Q: The target is an Hpt domain-containing protein from Polaribacter, and the binder is an antibody Fv, numbered sequentially along each chain.
Target sequence: MITEQPNFTVIDKMSGGSSDVRVLILEVIKEEFPEEQKEYFYQLEQKNYKKLQEIVHKIKHKISTLGLEESYVIANNYEKNLRKESLELATDFKDILTIIENFVKKIS
Starting heavy (H:) and light (L:) chains: VH: EVHLLESGGNLVQPGGSLRLSCAASGFNFEIYGMSWVRQAPGKGLEWVSGVRPVGRDADYADAVKGRFTITRDNSKNTLYLQMNSLRAEDTAIYYCAKSHYLAGYRGFDSWGQGTLVTVSS VL: DIQMTQSPSSLSASVGDRVTITCQASQDIGEEVAWYQQKPGKAPELRIYDGYFRNTGVPSRFSGSGSGTDFTFTISSLQPEDIATYYCQQYQDTPFTFGPGTKVDIK

Predicted complex (target, then binder):
């Protein structure tokens, strides 16, 4: 069970503590993540491993931006599994998506 | 659509100074890392300098340390390169380049058309 | 500094041929490598980022792979419009060094 929660450590380091830059970064995540999540589940149903790799890669970088260090390791390993057409860690990745989904809803 | 437009390239004598500008539009400039990349005539690409979205996080290639200063003005969506103590080997086309990912330097997905700097007697 | 080498320095191939270019880093850079295409008189264009992923609009004949120190860029079926010089670049650590380039021509 993944209990890690988003934080602003990475965002604030990159923005130099600027609240304006933080807001802009979060708006990009709010705009992009819902469609990426939707596309992920569609391609998972289709078992399109190439598309899954692309989507997981995009989400992995959002995971990093949200300071989710443990989740990043899981997402990275899941991406490698997808290159081998394996769904190992798909359940853990789904849990990570739920964490980010809840965060995006809270900051909306 | 992302647009990057360099300006300020000129003919200068060795020891001279020059300031390059890169006007950016079509993206949220302030959340992307930016770089200068140069290419001497008939030669390969050489990364010159990069700057993160905010603050003093600038890095330089050894060949230009102490002579070149990269800055950005997020209010004007403009990247600058101040070049001092210019040498013949600084002769190149200078490209402005935008990082692919937010807050980082992960590949350059957009480039300007370049501005030519010639350092010659 | 991380040194990047490329092989070959140049090649000639026929339309339809598979073309492979390699790049080696002087230390482990994970997958933090990009591949650029530069046509004469033009700015470089990003083809592959993070070792594996095509940039938007890049044809499927272009691919990349590798991790650690050894990286490969492949054109599965060379087309006339692919005549260019190709550069790898690492971005694991500053300075973000480029390889010396590979010139690709049609026979």
């Amino acid at each position: 069970m993944i209990t890690e929660q988003p934080n602003f450590t990475v965002i604030d380091k990159m923005s130099g503590g600027s609240s304006d830059v933080r807001v802009l970064i979060l708006e990009v995540i709010k705009e992009e993540f819902p469609e990426e999540q939707k596309e992920y589940f569609y391609q998972l149903e289709q078992k399109n491993y190439k598309k899954l790799q692309e989507i997981v890669h995009k989400i992995k970088h959002k995971i990093s931006t949200l300071g989710l260090e443990e989740s990043y390791v899981i997402a990275n390993n899941y991406e490698k599994n997808l290159r081998k057409e394996s769904l190992e860690l798909a359940t853990d990745f789904k849990d990570i998506l739920t964490i980010i989904e809840n965060f995006v809803k809270k900051i909306s | 659509e992302v647009h990057l437009l360099e300006s300020g390239g000129n003919l200068v004598q060795p020891g001279g100074s020059l300031r390059l500008s890169c006007a950016a539009s079509g993206f949220n400039f302030e959340i992307y890392g930016m770089s200068w990349v140069r290419q001497a005539p008939g030669k390969g690409l050489e990364w010159v300098s990069g700057v993160r979205p905010v603050g003093r996080d600038a890095d330089y290639a050894d060949a230009v340390k102490g002579r070149f200063t990269i800055t950005r003005d997020n209010s004007k969506n403009t990247l600058y390169l101040q070049m001092n103590s210019l040498r013949a080997e600084d002769t190149a086309i200078y490209y402005c380049a935008k990082s692919h990912y937010l807050a980082g330097y992960r590949g350059f997905d957009s480039w300007g058309q370049g501005t030519l700097v010639t350092v010659s007697s | 500094d991380i040194q990047m080498t490329q092989s070959p320095s140049s090649l000639s191939a026929s339309v339809g041929d598979r073309v492979t270019i390699t790049c080696q880093a002087s230390q482990d850079i994970g997958e933090e490598v990009a591949w650029y295409q530069q046509k004469p008189g033009k700015a470089p264009e990003l083809r592959i980022y993070d070792g594996y992923f095509r940039n938007t609009g890049v044809p499927s004949r272009f691919s990349g792979s590798g991790s650690g120190t050894d990286f490969t860029f492949t054109i599965s079926s060379l087309q006339p419009e692919d005549i260019a010089t190709y550069y790898c670049q690492q971005y694991q650590d500053t300075p973000f060094t480029f390889g010396p380039g590979t010139k690709v021509d049609i026979k």
The binding effects discussed here are plausible but only predicted, and the structures are computed too, not measured. First mutant: H:A103W+L:E31W+L:F53L. Is it tolerated without loss of affinity?

A: No, affinity is predicted to fall heavily, so the start remains the running best. There, H:Ala103 in CDR-H3 packs on target Met14, L:Glu31 in CDR-L1 forms a salt bridge with target Arg83 though it also sits near the like-charged Glu79, and L:Phe53 in CDR-L2 packs on target Gln53, Glu54 and His57. The mutant has no reliably modelled pose, so its new contacts are unknown. One likely factor is the loss of L:Glu31's charge, but the three swaps can't be separated.

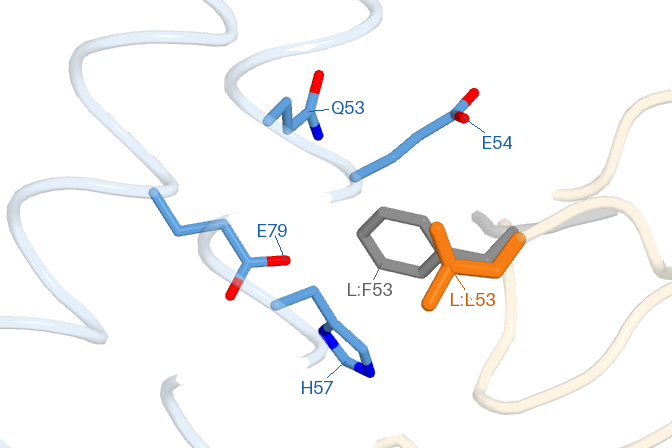
L:F53L, with the old side chain in gray, the new one in orange and target residues Gln53, Glu54, His57 and Glu79 in blue. Dashes in these pictures mark polar contacts in a single prediction; only those that persist from model to model count as bonds in the text.

Q: Next, H:F29V+L:F53Y on the starting design. What's the effect on binding to the target?

A: Positive, by prediction, and both swaps are carried forward. L:Tyr53 keeps the packing of L:Phe53 on target Gln53, Glu54 and His57 and adds hydrogen bonds to target Glu79 and Arg83. Position 29 in CDR-H1 has no steady target contact before or after. The tyrosine hydroxyl probably helps, since it suits a polar, charged patch, but H:F29V came along with it and its share is unknown.

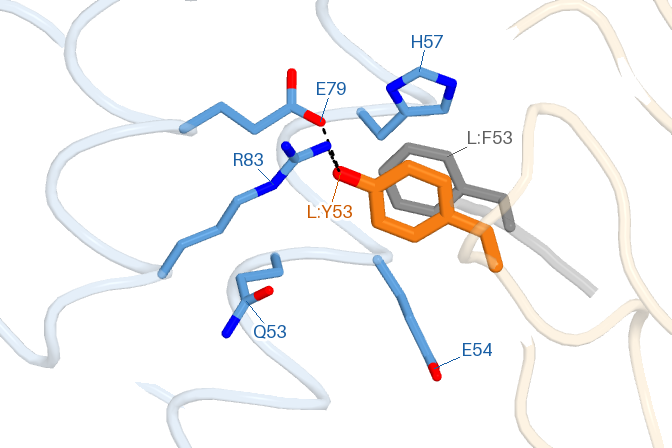
L:F53Y beside target residues Gln53, Glu54, His57, Glu79 and Arg83.

Q: Now H:P53F+L:Y49D+L:Y53H. Does this impair binding of the binder to the target?

A: Yes, binding is predicted to be badly impaired, and the running best stands. H:Phe53 in CDR-H2 does gain packing on target Met14, Val21 and Ile25, and L:Asp49, a framework position, swaps packing on target His57 for a hydrogen bond to it. But L:His53 keeps only the His57 contact, and the whole pose shifts: H:Asn28 loses target Leu24, and H:Val54 loses Met14 and Ser15. New light-chain contacts with target Lys60 and Lys80 apparently don't make up for that.

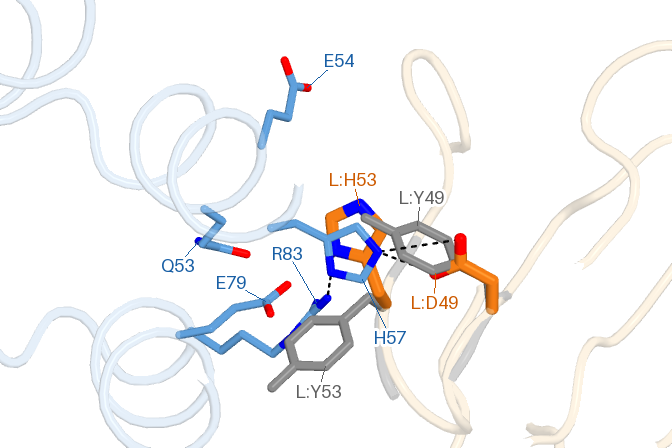
L:Y53H and L:Y49D, with the old binder laid onto the new pose, near target residues Gln53, Glu54, His57, Glu79 and Arg83.

Q: Tag the H:I31F+H:L102S+L:Y52R mutant: better, worse or tie?

A: Worse, and by a wide margin in the predictions; none of it is kept. In the running best, H:Ile31 in CDR-H1 packs on target Leu24 and Ile25. H:Leu102 in CDR-H3 packs on target Ile25, Val28 and Ile29, while its backbone hydrogen-bonds to target His61. L:Tyr52 in CDR-L2 packs on target Arg83. No dependable pose emerges for the mutant. Small, polar serine is a poor match for that greasy patch, which may be part of the trouble.

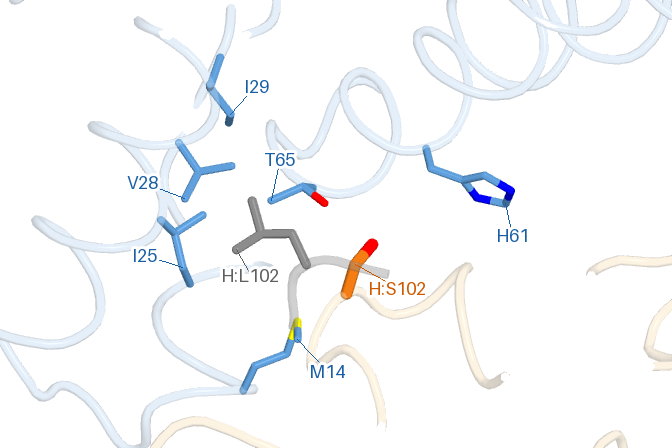
H:L102S beside target residues Met14, Ile25, Val28, Ile29, His61 and Thr65.

Q: Is H:N28H+L:R54S tolerated without loss of affinity?

A: Yes, it is predicted to be tolerated with affinity about unchanged, so the running best isn't replaced. H:His28 packs on target Leu24 just as H:Asn28 did. In CDR-L2, L:Arg54 has a salt bridge with target Glu54 but also lies near the like-charged Lys51; L:Ser54 only grazes Glu54. Perhaps losing the attraction and the repulsion together roughly cancels out.

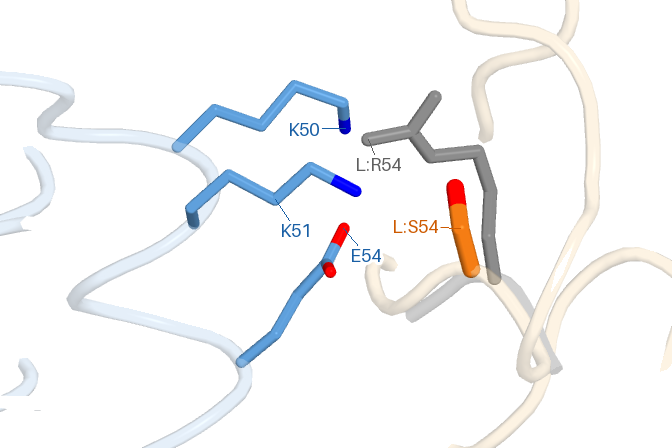
L:R54S beside target residues Lys50, Lys51 and Glu54.

Q: What does H:N28I+H:I31W+L:Y49F do to binding?

A: Negative, and strongly so by prediction; the running best is unchanged. H:Ile28 loses the steady contact with target Leu24, H:Trp31 keeps Leu24 but gives up Ile25, and L:Phe49 has only a faint contact with target His57, where L:Tyr49 packed. H:Leu102 also loses target Ile29. Tryptophan's bulk may fit poorly where isoleucine sat, though any of the three swaps could be to blame.

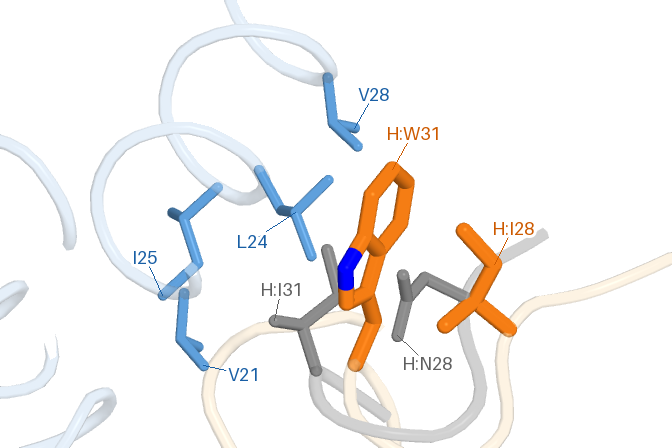
H:I31W and H:N28I beside target residues Val21, Leu24, Ile25 and Val28.

Q: Does H:E30D+H:I31M+L:Y52M impair binding?

A: Yes, the predicted loss is large, and the running best holds. Before the swaps, H:Glu30 in CDR-H1 makes only slight contact with target Val21 and Leu24, H:Ile31 packs on target Leu24 and Ile25, and L:Tyr52 packs on target Arg83. Afterwards the model can't place the binder with confidence. Contacts therefore don't explain the result, particularly as methionine is itself hydrophobic.

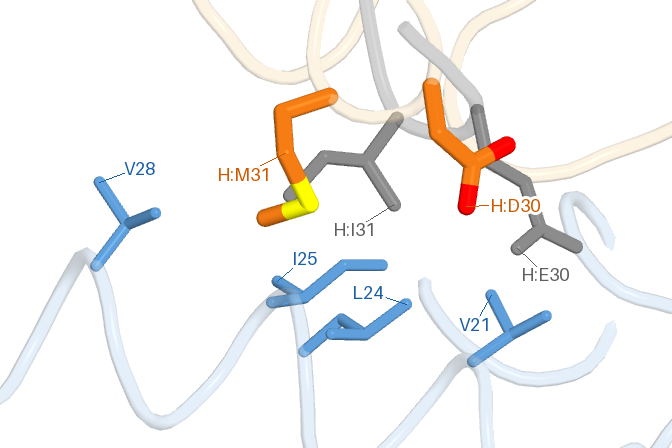
H:I31M and H:E30D beside target residues Val21, Leu24, Ile25 and Val28.

Q: Tag H:Y101R+L:Y52I+L:Y53W: better, worse or tie?

A: Worse, again by a large predicted margin, so nothing is adopted. H:Tyr101 in CDR-H3 had hydrogen-bonded to target His57 and packed on target His61, and L:Tyr53 had combined packing with hydrogen bonds to target Glu79 and Arg83. The mutant's pose is too uncertain to read. A plausible reason is that three tyrosines go at once, and with them their pairing of ring and hydroxyl.

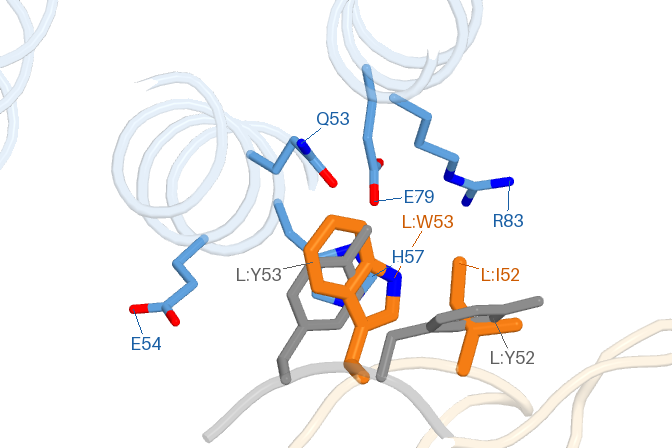
L:Y53W and L:Y52I beside target residues Gln53, Glu54, His57, Glu79 and Arg83.

Q: Is H:V54N+H:L102M+L:Y52N tolerated without loss of affinity?

A: No, a large loss is predicted, and the running best stays. H:Val54 in CDR-H2 packed on target Met14, Ser15 and Val21; H:Asn54 merely brushes Met14. H:Met102 keeps target Ile25 and Val28 but loses Ile29 and the backbone hydrogen bond to His61, and L:Asn52 hardly reaches target Arg83. Polar asparagine probably suits the hydrophobic patch under H:54 less well than valine.

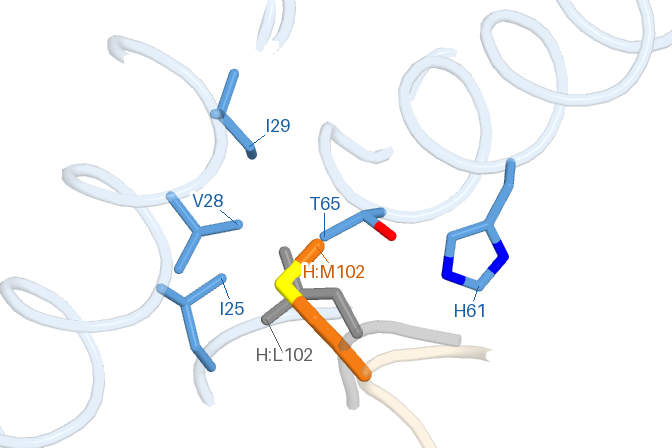
H:L102M beside target residues Ile25, Val28, Ile29, His61 and Thr65.

Q: What's the effect of H:E30I+H:A103L+L:Y52R?

A: Positive, by prediction, and all three swaps join the running best. H:Ile30 now packs on target Val21, where H:Glu30 had little contact, and H:Leu103 adds target Ile25 to the Met14 contact. L:Arg52 still packs on target Arg83, despite the like charges. The gain plausibly comes from more hydrophobic surface facing hydrophobic residues, though the swaps weren't tested apart.

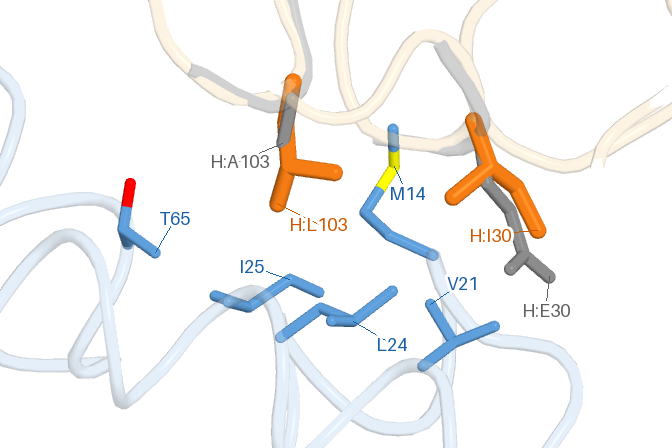
H:A103L and H:E30I beside target residues Met14, Val21, Leu24, Ile25 and Thr65.

Q: On that updated design, does H:I31V+H:L102P+H:R106Q impair binding?

A: Yes, severely, according to the predictions, and the running best is kept. H:Val31 still packs on target Leu24 and Ile25. H:Leu102, which now packs on target Val28, becomes a proline with only faint contact there and at His61. H:Arg106, also in CDR-H3, had a marginal contact with His61 that H:Gln106 lacks. Proline's rigidity may disturb the loop, but that is a guess.

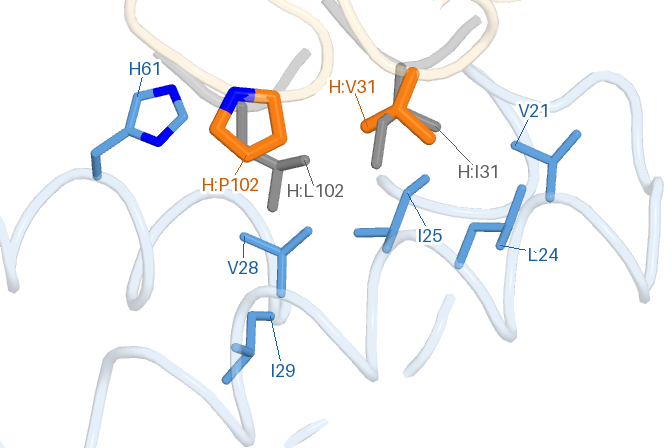
H:I31V and H:L102P beside target residues Val21, Leu24, Ile25, Val28, Ile29 and His61.

Q: Tag H:L103R+L:E31D+L:Y49E: better, worse or tie?

A: Worse, with a large predicted drop; the running best is untouched. H:Arg103 packs on target Val10 and Met14 and hydrogen-bonds to Ser64, but loses Ile25. L:Asp31 loses the salt bridge with target Arg83, L:Glu49 loses the packing on target His57, and H:Tyr101 loses its hydrogen bond to His57. Aspartate's shorter side chain may simply fall short of Arg83.

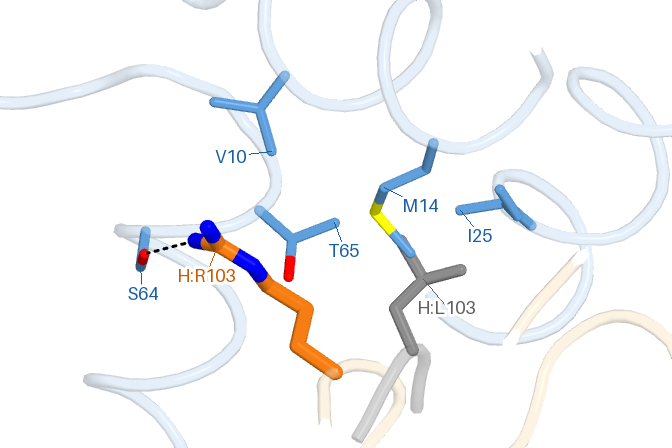
H:L103R beside target residues Val10, Met14, Ile25, Ser64 and Thr65.

Q: Is H:Y101R+H:L102D+L:Y53R tolerated without loss of affinity?

A: No, affinity is predicted to drop sharply, and the swaps are dropped. In the running best, H:Tyr101 hydrogen-bonds to target His57 and His61, H:Leu102 packs on target Val28, and L:Tyr53 has its packing and two hydrogen bonds. The mutant yields no trustworthy pose. Placing a charged aspartate where leucine met Val28 is one likely cost among several.

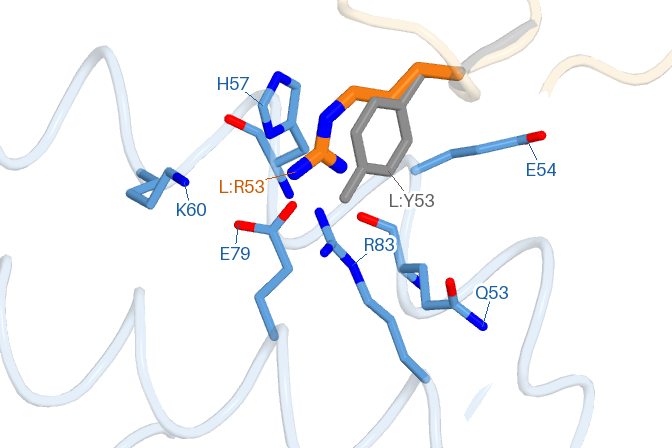
L:Y53R, with the variant laid onto the earlier design's pose, near target residues Gln53, Glu54, His57, Lys60, Glu79 and Arg83.

Q: What's the effect of H:H100D+H:R106S?

A: Negative, by prediction, though not drastically, so the running best remains. Both positions lie in CDR-H3. H:100 has no steady target contact before or after, and H:Ser106 loses only the marginal touch of H:Arg106 on target His61. The contacts don't account for the drop.

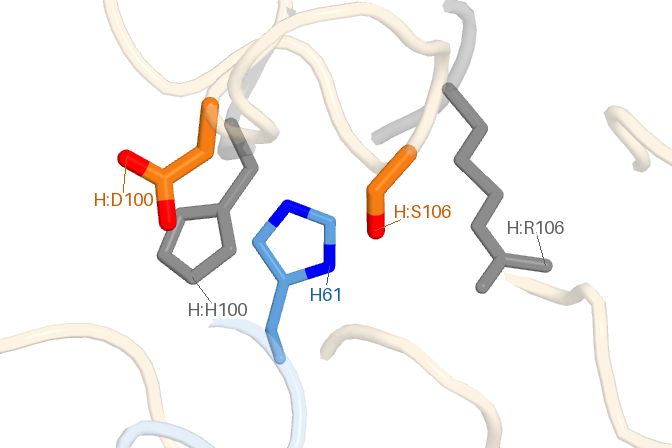
H:R106S and H:H100D beside target residue His61.

Q: Does H:Y101V+L:E31W+L:D50Y impair binding?

A: Yes, a large loss is predicted, and the running best survives. H:Tyr101 and L:Asp50, in CDR-L2, both hydrogen-bond to target His57, and L:Glu31 has its salt bridge with target Arg83. With no confident placement of the mutant, what replaces them is unknown. All three swaps remove polar or charged groups that had partners, which may well matter.

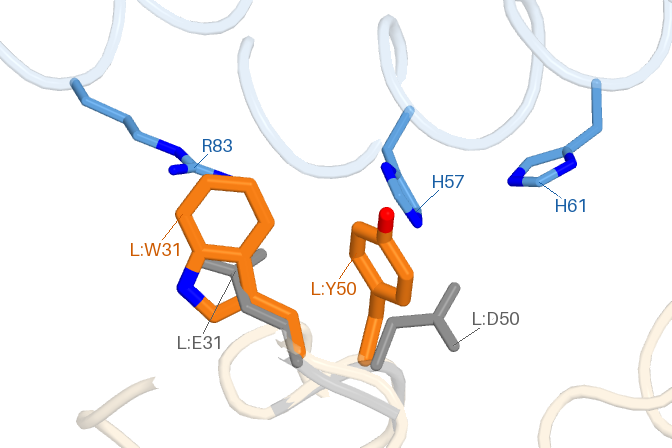
L:D50Y and L:E31W, with the variant laid onto the earlier design's pose, near target residues His57, His61 and Arg83.

Q: Tag L:D50Y+L:Y53F: better, worse or tie?

A: Worse, plainly but not hugely, in the predictions; neither swap is kept. L:Tyr50 still packs on target His57 but loses the hydrogen bond, and L:Phe53 keeps its packing but loses the hydrogen bonds to target Glu79 and Arg83. L:Arg54 loses its salt bridge with target Glu54, while L:Arg52 gains one with Glu79 and L:Tyr49 a hydrogen bond to Glu54. The lost hydrogen bonds are a reasonable suspect.

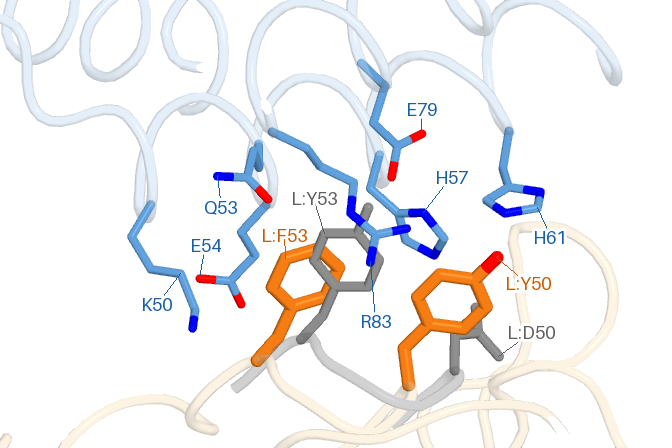
L:Y53F and L:D50Y beside target residues Lys50, Gln53, Glu54, His57, His61, Glu79 and Arg83.

Q: Which design is best overall, then?

A: The one carrying H:F29V, H:E30I, H:A103L, L:Y52R and L:F53Y, predicted to bind far better than the start.
Final heavy and light chains: VH: EVHLLESGGNLVQPGGSLRLSCAASGFNVIIYGMSWVRQAPGKGLEWVSGVRPVGRDADYADAVKGRFTITRDNSKNTLYLQMNSLRAEDTAIYYCAKSHYLLGYRGFDSWGQGTLVTVSS VL: DIQMTQSPSSLSASVGDRVTITCQASQDIGEEVAWYQQKPGKAPELRIYDGRYRNTGVPSRFSGSGSGTDFTFTISSLQPEDIATYYCQQYQDTPFTFGPGTKVDIK

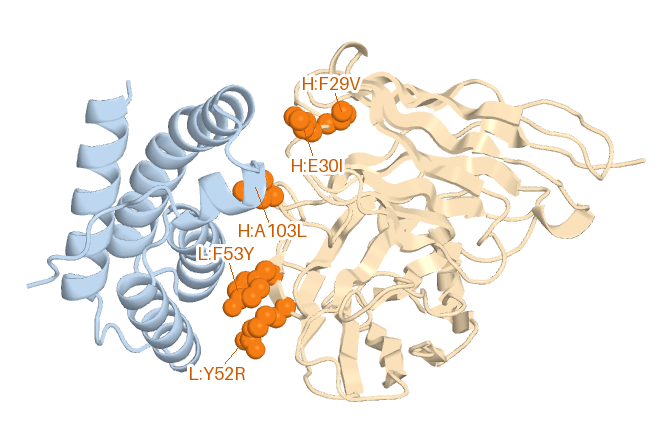
The whole final complex, with the target in pale blue, the binder in pale orange and the side chains that differ from the start as orange spheres.

Q: So what does this target want from a binder?

A: The predictions favor a hydrophobic heavy-chain face and a polar, partly charged light-chain face. On the heavy chain, H:Ile30, H:Ile31, H:Val54, H:Leu102 and H:Leu103 cover target Met14, Val21, Leu24, Ile25 and Val28. Every mutant that changes H:31 or H:102 fares far worse, even with other hydrophobic side chains, so both are best left alone, though other swaps always came along. At H:103, leucine appears in a gain, while tryptophan and arginine appear only in large losses.

H:Tyr101 is worth keeping for target His57 and His61, as arginine and valine both feature in heavy losses. On the light chain, L:Tyr53 looks best: it packs and hydrogen-bonds, and leucine, histidine, tryptophan, arginine and a return to phenylalanine all come with losses. Acids at L:31 and L:50 suit target Arg83 and His57, but at L:31 the shorter aspartate loses its contact. L:Tyr49 also seems worth keeping. L:Arg52 is acceptable in the best design, yet it also appears in a failed mutant, so its own value is unclear. H:28 tolerates histidine and L:54 tolerates serine. What to avoid, then, is polar or charged side chains on the hydrophobic patch, and the loss of the light chain's hydrogen bonds and salt bridges. Because most swaps were tested together, these are leanings, not rules.